# Fitting an antibody to the ferric uptake regulation protein

A surface that mixes charged side chains with small nonpolar patches poses a chemical problem: a binder must cover the patches while replacing the water it strips from nearby polar groups. The target here, a bacterial ferric uptake regulation protein, presented such a surface across helices, strands and loops.

Target sequence: MKAKVSHDDRSSGHAHAQTPNLEHFRTVLHEHMLKRGLRTTDQRKLIVETFFHSPNHVSIEELLAEVRRQDPKVGYATVYRTLKLLTECGVAFERKFGDGLTRYELADEESHHDHLICVDCNKIIEFEEPKIEELQERVAARYGFVLKSHKHEMYGTCSECQAKARGSIRRTGN

The binder was an antibody Fv with a heavy chain (HC) and a light chain (LC).

Starting sequences: VH: QVQLQESGPGLVKPSQTLSLTCSFSGFSLTDSNYIVGWIRQPSGKGLEWLAHISAMDFKLYNPSLKSRLTISKDTSKNQVSLKITSVTAADTAVYFCARAGRRENHIGSWGQGTLVTVSS VL: DIQMTQSTSSLSASVGDRVTITCRASQSILFSLNWYQQKPGKAVKLLIYQASNLQSGVPSRFSGSGSGTDYTLTISSLQQEDFATYFCQQGSNFTMTFGQGTKLEIK

Modelled complex:
């Protein structure tokens, strides 16, 4: 596992997001569908392309509504199954937000990143900490695993919500 | 260096079709990571998004205007075009061409805009 | 359709002032809120994206905050070049909608 060479110079500090190569994601999905014995249909193509052009964090209902503007016959179940396929092959991942809806986003084209999520206001802070990565690899090695990927989300209260709660206590004056 | 330049007719008569062209440089719409589209601003008013198109010919339209809008591209010329049918005085505005990332809903690059007046 | 409201159409301030401009969405937009600056004769300029991220090349005196339906743009110490019209914009679904704008004028 620790055969990774540390010659990667990422110190350039890229300020602009690297956007995904959609052809890579189409290839990954295509290969996954072949393994499952599934065919690409016109409806599935429409759903996939609409999803690839969706905003971050799209719900099934939002995706279905947009897809139906182009093909009114597309049903909820077809959208759900297509999103499931995308999630299974790692092209998409799902997340539950504070509005109670499951939402989907395209996988991060960058290697990975971890999330801090405020349970009060749903603010999301993306971060990367090399020492956490090192510990994860050590734990995996202890149990005989070679890590391929991980997902790491931490939930708490952000500084703005902490300040707001303190201000509310003072204002009530008990 | 990303640049976008709008061109249009300046003056259009009511009920006619308004045609706009955006010529851009510093990127190509063969890269599936970008979208190019149109925003307009009537005099003294706010901004209104009209439509955008991706490298793969995926198109989105403002739902309130969709029946009147057609967006298209010419990838070899680095151009995106918009047509608005059955124009009225309400379509008088400055029209901006703009670029965003495909997944991103913020607009990082804007043209200078071109004024189109709909008048008899 | 998600409507964006900037309740203040015009705001007067002096160089050096701290200025706050507000924006309200008709429903939660989950931090998909962007801020733009427009000056006469200039291209529209992105300032803040995703509620709080500063666009490259934008001075650090600009900041954004907020959540759910309520968002703010703050200029911590107003400069002469900051007198302009400021627009918020949501992009949380397949549409983009803008606020009406807030014109920041010299007092």
């Amino acid at each position: 596992m620790k055969a990774k060479v540390s010659h990667d110079d990422r110190s350039s500090g890229h300020a602009h997001a690297q956007t995904p190569n959609l052809e890579h994601f189409r290839t990954v999905l295509h290969e996954h569908m072949l393994k499952r014995g599934l065919r690409t249909t016109d409806q599935r193509k429409l759903i996939v392309e609409t999803f690839f052009h969706s905003p971050n964090h799209v719900s099934i209902e939002e995706l279905l509504a947009e897809v139906r503007r182009q093909d009114p016959k597309v049903g909820y179940a077809t959208v759900y199954r297509t999103l499931k396929l995308l999630t299974e092959c790692g092209v998409a991942f799902e997340r539950k937000f504070g509005d109670g809806l499951t939402r989907y986003e395209l996988a991060d084209e960058e290697s990975h990143h971890d999330h801090l999520i405020c349970v009060d206001c749903n603010k999301i802070i993306e971060f990367e900490e090399p020492k956490i990565e090192e510990l994860q690899e050590r734990v995996a090695a202890r149990y005989g695993f070679v890590l391929k990927s991980h997902k790491h989300e931490m939930y708490g209260t952000c500084s703005e919500c902490q300040a707001k709660a303190r201000g509310s206590i003072r204002r009530t004056g008990n | 260096q990303v640049q976008l330049q709008e061109s249009g007719p300046g003056l259009v008569k009511p009920s006619q079709t308004l045609s706009l062209t955006c010529s851009f440089s510093g990127f190509s719409l063969t890269d599936s990571n970008y979208i190019v589209g149109w925003i307009r601003q009537p005099s003294g008013k706010g901004l209104e998004w009209l439509a955008h198109i991706s490298a793969m010919d995926f198109k989105l339209y403002n739902p309130s205007l969709k029946s009147r809008l057609t967006i298209s591209k010419d990838t070899s010329k680095n151009q995106v075009s918009l047509k608005i049918t059955s124009v009225t005085a309400a379509d008088t505005a400055v029209y901006f061409c703009a670029r965003a990332g495909r997944r991103e809903n913020h607009i990082g690059s804007w043209g200078q805009g071109t004024l189109v007046t709909v008048s008899s | 359709d998600i409507q964006m409201t900037q309740s203040t159409s015009s705001l007067s301030a002096s160089v050096g002032d701290r200025v706050t401009i507000t924006c309200r969405a008709s429903q939660s937009i989950l931090f998909s809120l962007n801020w733009y600056q427009q000056k006469p004769g200039k291209a529209v300029k992105l300032l803040i994206y995703q509620a709080s991220n500063l666009q490259s090349g934008v001075p650090s005196r600009f900041s954004g905050s907020g959540s759910g339906t309520d968002y703010t743009l703050t200029i911590s110490s107003l400069q002469q070049e900051d007198f302009a019209t400021y627009f918020c914009q949501q992009g949380s679904n397949f549409t983009m909608t803008f606020g009406q704008g807030t014109k920041l004028e010299i007092k």

All structures were computed, and every effect on binding was a judgment of the predicted interface rather than a measurement. Numbering is sequential along each chain, and binder residues carry HC or LC. Each round mutated the parent sequence, meaning the best design up to that point.

## Round 1: HC R103H

HC R103, in CDR-H3, lay against target L106 and was changed to histidine. Relative to the parent sequence, the mutation weakened the predicted association. The variant could not be placed reliably on the target. Histidine may have lacked the reach or the steady positive charge of arginine.

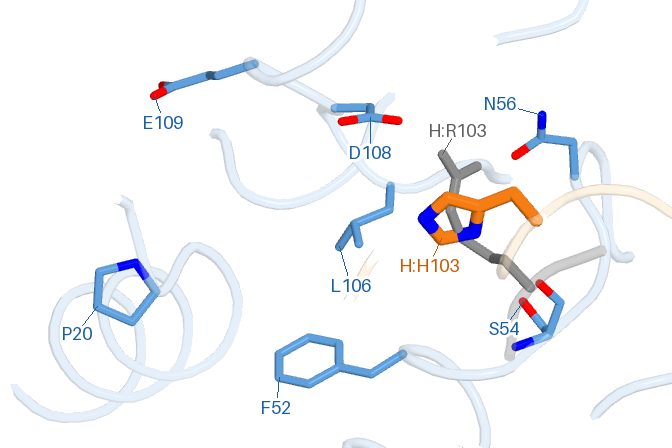
HC R103H is shown near target F52, N56, L106 and D108, with the old side chain gray, the new one orange and target residues blue. Dashes in these pictures mark polar contacts in a single prediction; the text counts only contacts that most of the models share.

## Round 2: HC R103L

The same arginine beside target L106 was next replaced by leucine. The change decreased the binder's predicted affinity, and again no dependable pose emerged. Since leucine would ordinarily suit a nonpolar neighbor, the two substitutions together suggested that arginine's length or charge mattered.

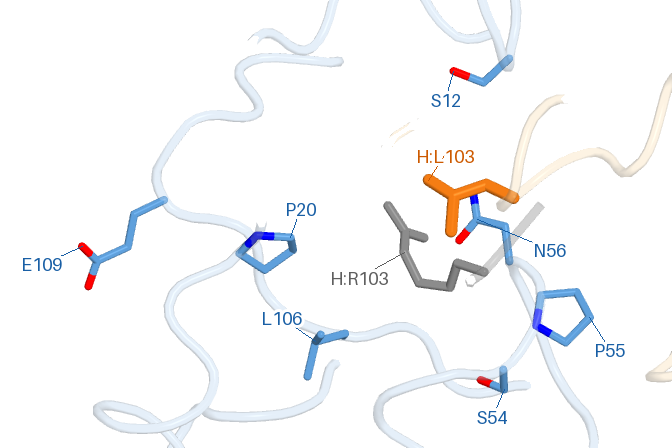
HC R103L is shown with target P55, N56, L106 and E109.

## Round 3: HC V36N

HC V36, in CDR-H1, had no consistent target contact. When asparagine was introduced there, modelled binding was weakened. The complex became uncertain, and contacts did not explain the loss. A polar amide may have disturbed the antibody's own packing.

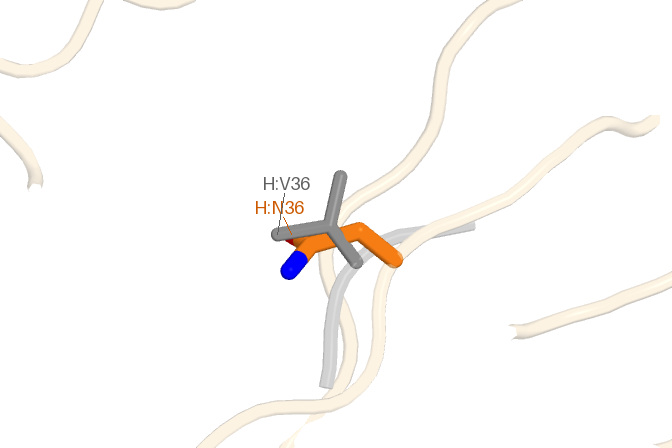
HC V36N is shown with no target residue close enough to draw.

## Round 4: LC F31N

LC F31, in CDR-L1, rested on target C121, N122 and K123. Relative to the parent sequence, asparagine here strengthened the predicted association, and it was carried forward.

LC N31 only grazed target K123, but the binder shifted and LC F94 gained contact with target E62. A small amide may have suited this largely polar patch better than a ring, or allowed a better fit elsewhere.

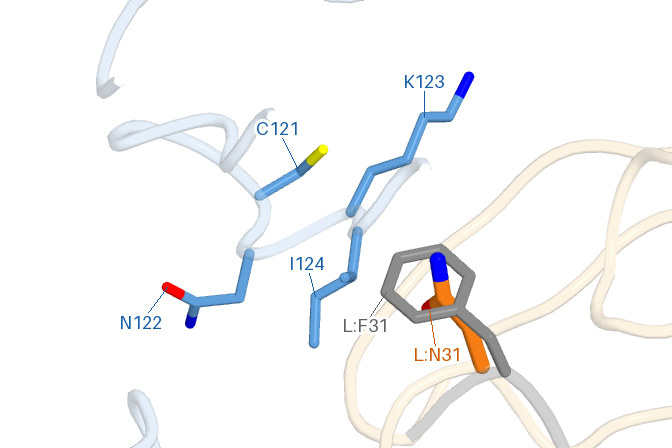
LC F31N is shown beside target C121, N122, K123 and I124.

## Round 5: HC R102S and LC L30V

Serine replaced HC R102, which hydrogen-bonded to the target F52 backbone and leaned on target H53, while valine replaced LC L30, which touched target R103. Together the changes decreased predicted affinity.

HC S102 scarcely reached target H53, and LC V30 met target H57 and R103. The binder moved, and LC F94 lost target E62. The missing backbone bond was a plausible cause, although neither mutation was tested alone.

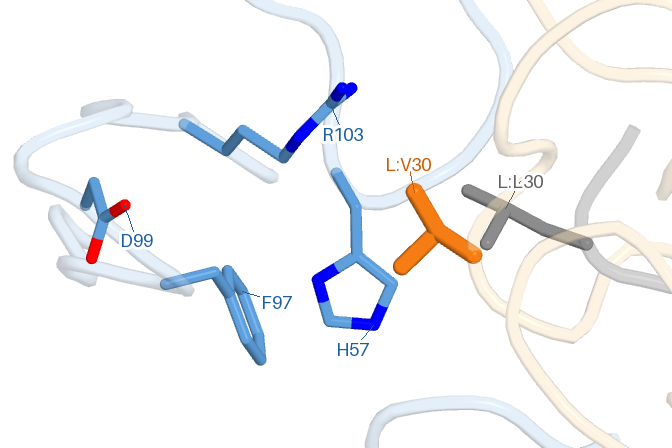
LC L30V is shown with target H57, F97, D99 and R103.

## Round 6: HC S32V

HC S32, in CDR-H1, brushed target T19, P20 and L22. When valine was introduced into the parent sequence, predicted binding was greatly weakened. No trustworthy placement remained to inspect. The loop may have needed a polar residue here, or tolerated branching near its backbone poorly.

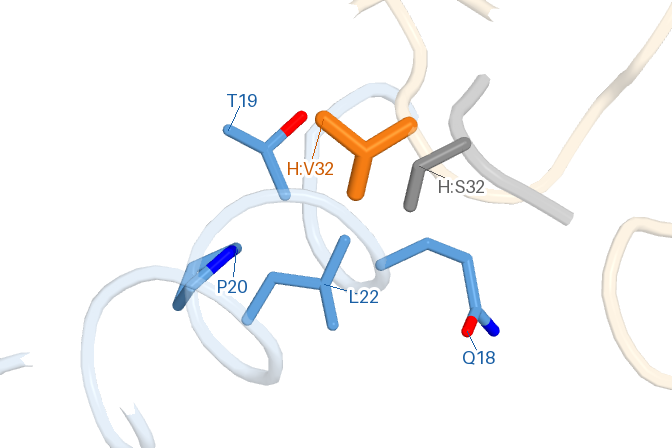
HC S32V is shown near target Q18, T19, P20 and L22.

## Round 7: HC S32D and HC N105R

HC S32, with its light contacts to target T19, P20 and L22, became aspartate, and HC N105, a CDR-H3 residue without a steady target partner, became arginine. Relative to the parent sequence, the pair greatly strengthened the predicted association. Both were kept.

HC D32 settled against target L22, and HC R105 hydrogen-bonded to the target H53 backbone, while LC N93 eased away from target E62. Arginine's reach probably enabled the new bond, and aspartate kept HC position 32 polar, but the credit could not be divided.

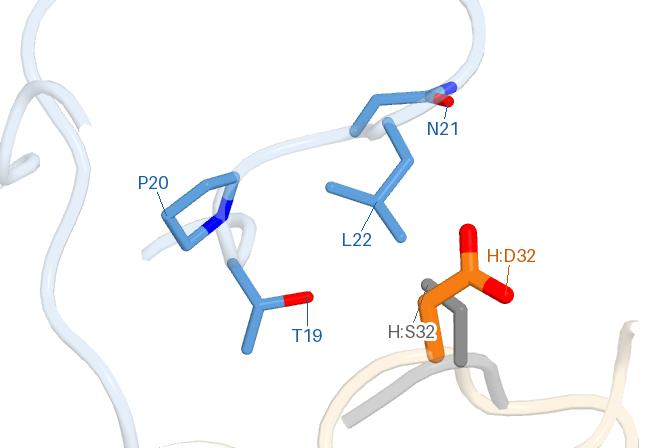
HC S32D is shown with target T19, P20, N21 and L22.

## Round 8: HC Y34S and HC R102W

Serine replaced HC Y34, which touched target D8 and bonded to its backbone. Tryptophan replaced HC R102, which contacted target L22 and H53 and bonded to the target F52 backbone. The combined change lowered computed affinity.

In a shifted pose, HC S34 had no lasting contact, HC W102 lay against target P20, F52, H53 and L106, and LC N93 regained target E62. The new packing apparently did not repay the lost hydrogen bonds, though either mutation could have been responsible.

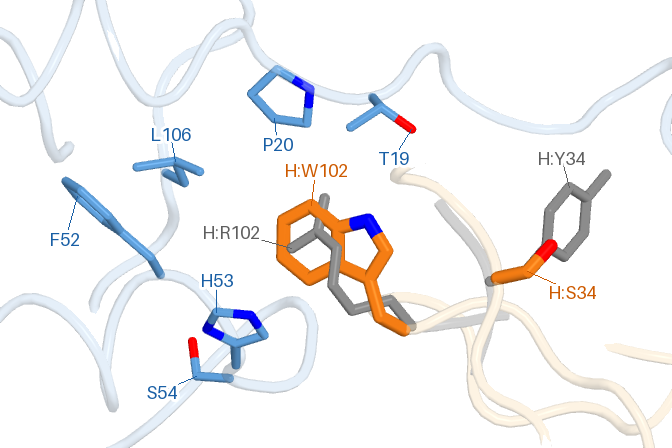
HC R102W and HC Y34S are shown near target P20, F52, H53 and L106, with the old binder overlaid on the new pose.

## Round 9: LC F94Y

LC F94, in CDR-L3, nestled among target T50, S54, P55, V58, E62, L63 and E66. When tyrosine was introduced, predicted binding was weakened.

LC Y94 hydrogen-bonded to the target T50 backbone, gained target H53 and lost target E62. The binder shifted, and HC D32 formed a salt bridge with target R26. Accommodating a hydroxyl in this partly nonpolar pocket may have cost more than the new bonds returned.

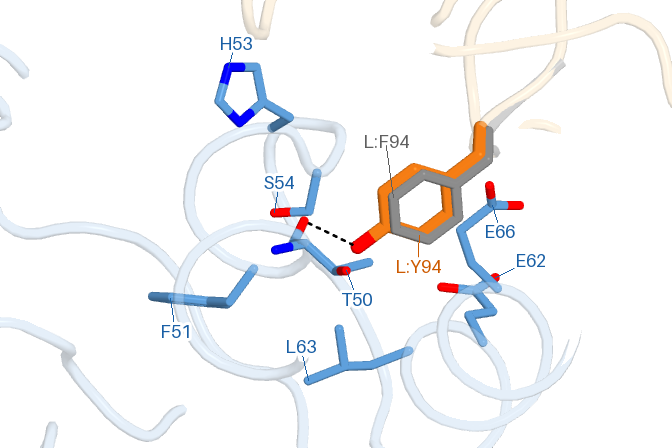
LC F94Y is shown among target T50, H53, E62, L63 and E66, with the old binder overlaid on the new pose.

## Round 10: HC D32S and LC F94R

HC D32, against target L22, reverted to serine, while LC F94, in the pocket around target P55, V58 and L63, became arginine. Compared with the parent sequence, the pair sharply weakened the predicted association.

No reliable complex was obtained. Burying a charge in place of the ring was a likely penalty, but losing the aspartate may also have contributed.

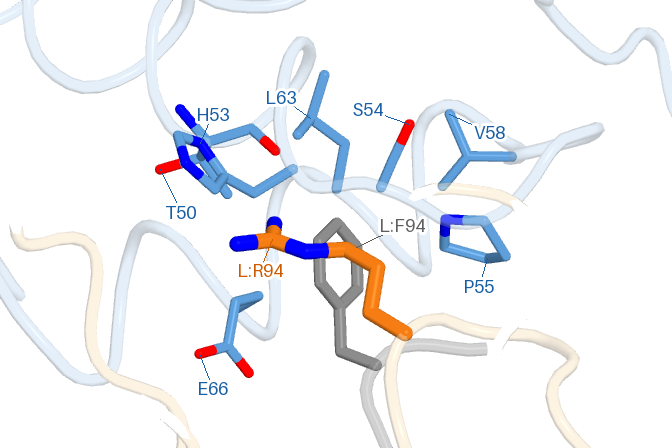
LC F94R is shown near target P55, V58, L63 and E66, with the variant overlaid on the parent's pose.

## Round 11: HC F58K

HC F58, in CDR-H2, covered target E49, T50 and H53. Changing it to lysine greatly decreased predicted affinity and left the binder's position unresolved. Although lysine could in principle pair with target E49, this helical face seemed to favor a broad, flat ring.

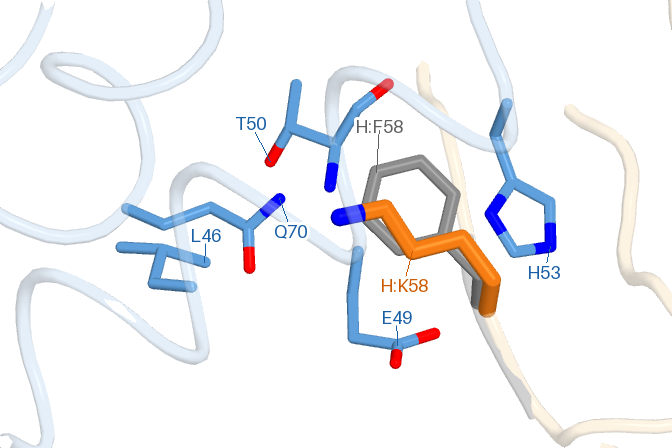
HC F58K is shown near target E49, T50 and H53, with the variant overlaid on the parent's pose.

## Round 12: HC R105A

HC R105 hydrogen-bonded to the target H53 backbone. When alanine took its place, modelled binding was weakened.

HC A105 only skimmed target P55, and the pose shifted, again pairing HC D32 with target R26. This single mutation supported a role for the arginine, probably through its backbone bond, without settling how much HC D32 had contributed in round 7.

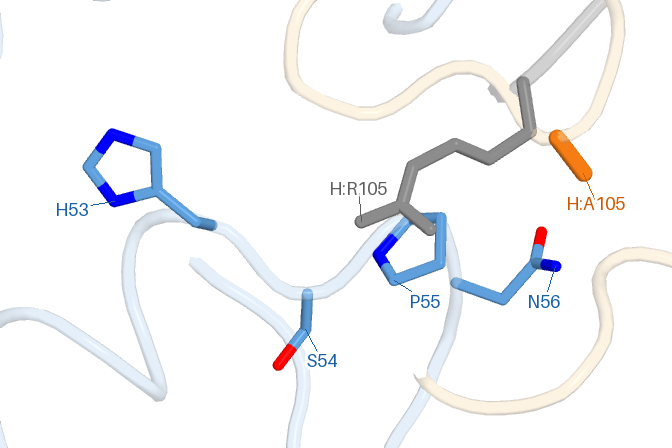
HC R105A is shown with target H53, S54, P55 and N56.

## Round 13: HC S54L

HC S54, in CDR-H2, formed a hydrogen bond with target H53. Relative to the parent sequence, leucine here weakened the computed association.

HC L54 touched target H53 without that bond, and HC F58 lost target E49. HC R103 exchanged target L106 for a backbone bond with target N56, and HC R105 gained target P55. A small hydroxyl probably suited the histidine better than nonpolar bulk did.

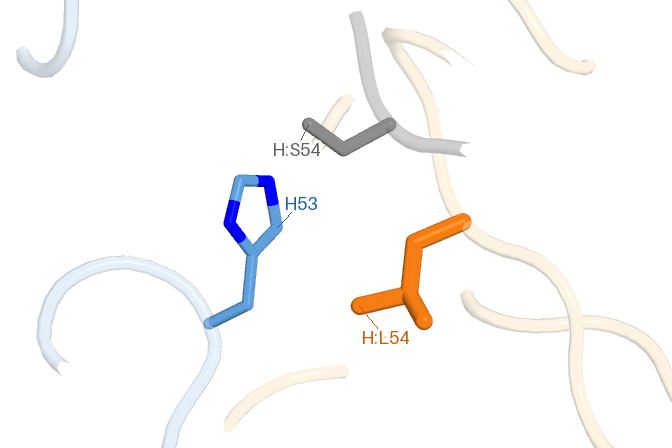
HC S54L is shown beside target H53.

## Round 14: LC S92R and LC N93D

LC S92 and LC N93, both in glancing contact with target P55 and E62, became arginine and aspartate respectively. These CDR-L3 changes decreased expected affinity.

LC R92 bonded to the target H57 backbone and formed a salt bridge with target E62, but also approached the positive target R103. LC D93 merely brushed target P55. Repulsion between the arginines, or an acid placed near target E62, may have outweighed the gains.

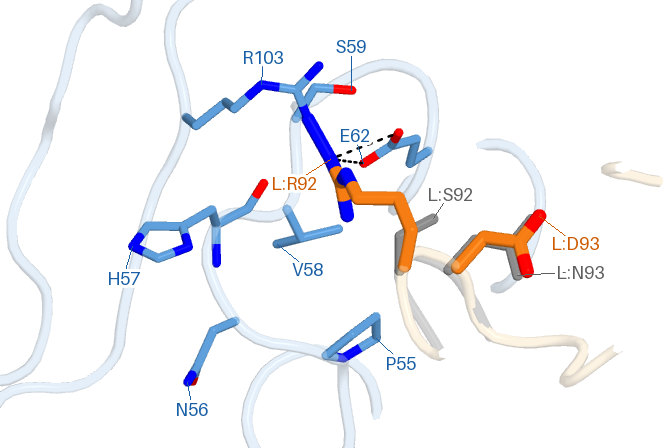
LC S92R and LC N93D are shown near target P55, H57, E62 and R103, with the old binder overlaid on the new pose.

## Round 15: LC N93W

LC N93, at the fringe of target P55 and E62, was now mutated alone. When tryptophan was introduced, predicted binding was greatly weakened.

LC W93 rested on target E62, HC Y34 gained packing and a backbone bond with target R10, and HC R105 met target P55. These added contacts did not explain the loss. Possibly the large ring strained the loop carrying LC F94.

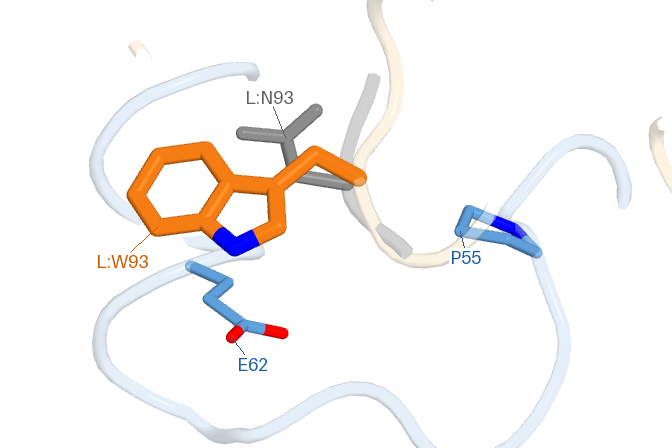
LC N93W is shown beside target P55 and E62, with the old binder overlaid on the new pose.

## Round 16: HC M56D

HC M56, in CDR-H2, made only faint contact with target R26. Relative to the parent sequence, aspartate here strengthened the predicted association and was retained.

HC D56 formed a salt bridge with target R26 and a hydrogen bond with target H53, which apparently outweighed its closeness to the negative target E49. HC R103 traded target L106 for a backbone bond with target N56, and HC R105 gained target P55. Those rearrangements had also accompanied the loss in round 13, so the aspartate's own bonds were the likelier explanation.

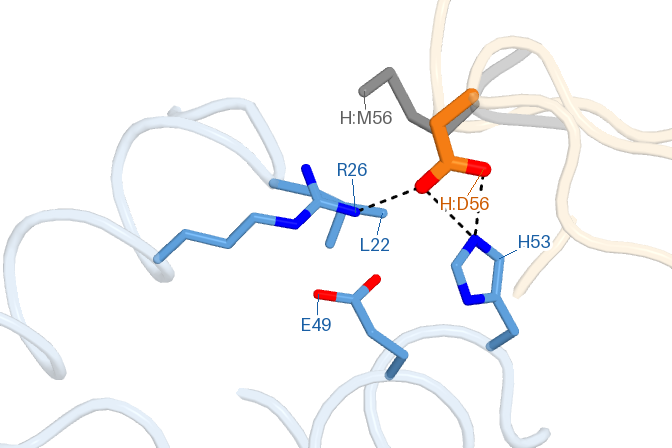
HC M56D is shown with target L22, R26, E49 and H53.

## The resulting design

The best design combined LC F31N with HC S32D, HC M56D and HC N105R. Its predicted binding was far better than that of the start, and its interface was modelled with confidence.

Final sequences: VH: QVQLQESGPGLVKPSQTLSLTCSFSGFSLTDDNYIVGWIRQPSGKGLEWLAHISADDFKLYNPSLKSRLTISKDTSKNQVSLKITSVTAADTAVYFCARAGRRERHIGSWGQGTLVTVSS VL: DIQMTQSTSSLSASVGDRVTITCRASQSILNSLNWYQQKPGKAVKLLIYQASNLQSGVPSRFSGSGSGTDYTLTISSLQQEDFATYFCQQGSNFTMTFGQGTKLEIK

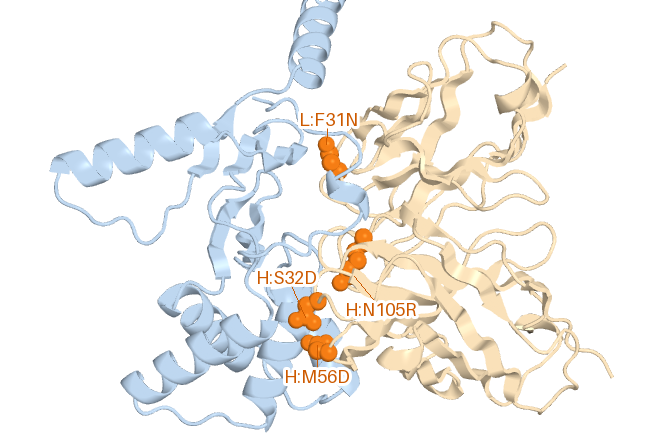
The whole final complex is shown with the target pale blue, the binder pale orange and side chains that differ from the start as orange spheres.

## What this target wants from a binder

The predictions favored two phenylalanine anchors: HC F58 over target E49, T50 and H53, and LC F94 in the pocket around target P55, V58 and L63. Beside target H53 they favored short hydrogen-bonding side chains, HC S54 and HC D56, the latter also pairing with target R26.

In CDR-H3 they favored arginines. In the final model, HC R102 and HC R105 bonded to the target backbone at F52 and H53, HC R103 engaged target N56, and both HC R102 and HC R103 formed salt bridges with target D108. Elsewhere, the preferred design carried modest polar residues: HC D32, LC N31, LC S92 and LC N93.

The predictions argued against adding charge or a hydroxyl to the anchors where these were tried, replacing the arginines, or putting nonpolar bulk at HC 32, HC 54 or LC 93. Extra contacts alone were a poor guide, since several variants gained them while predicted binding fell.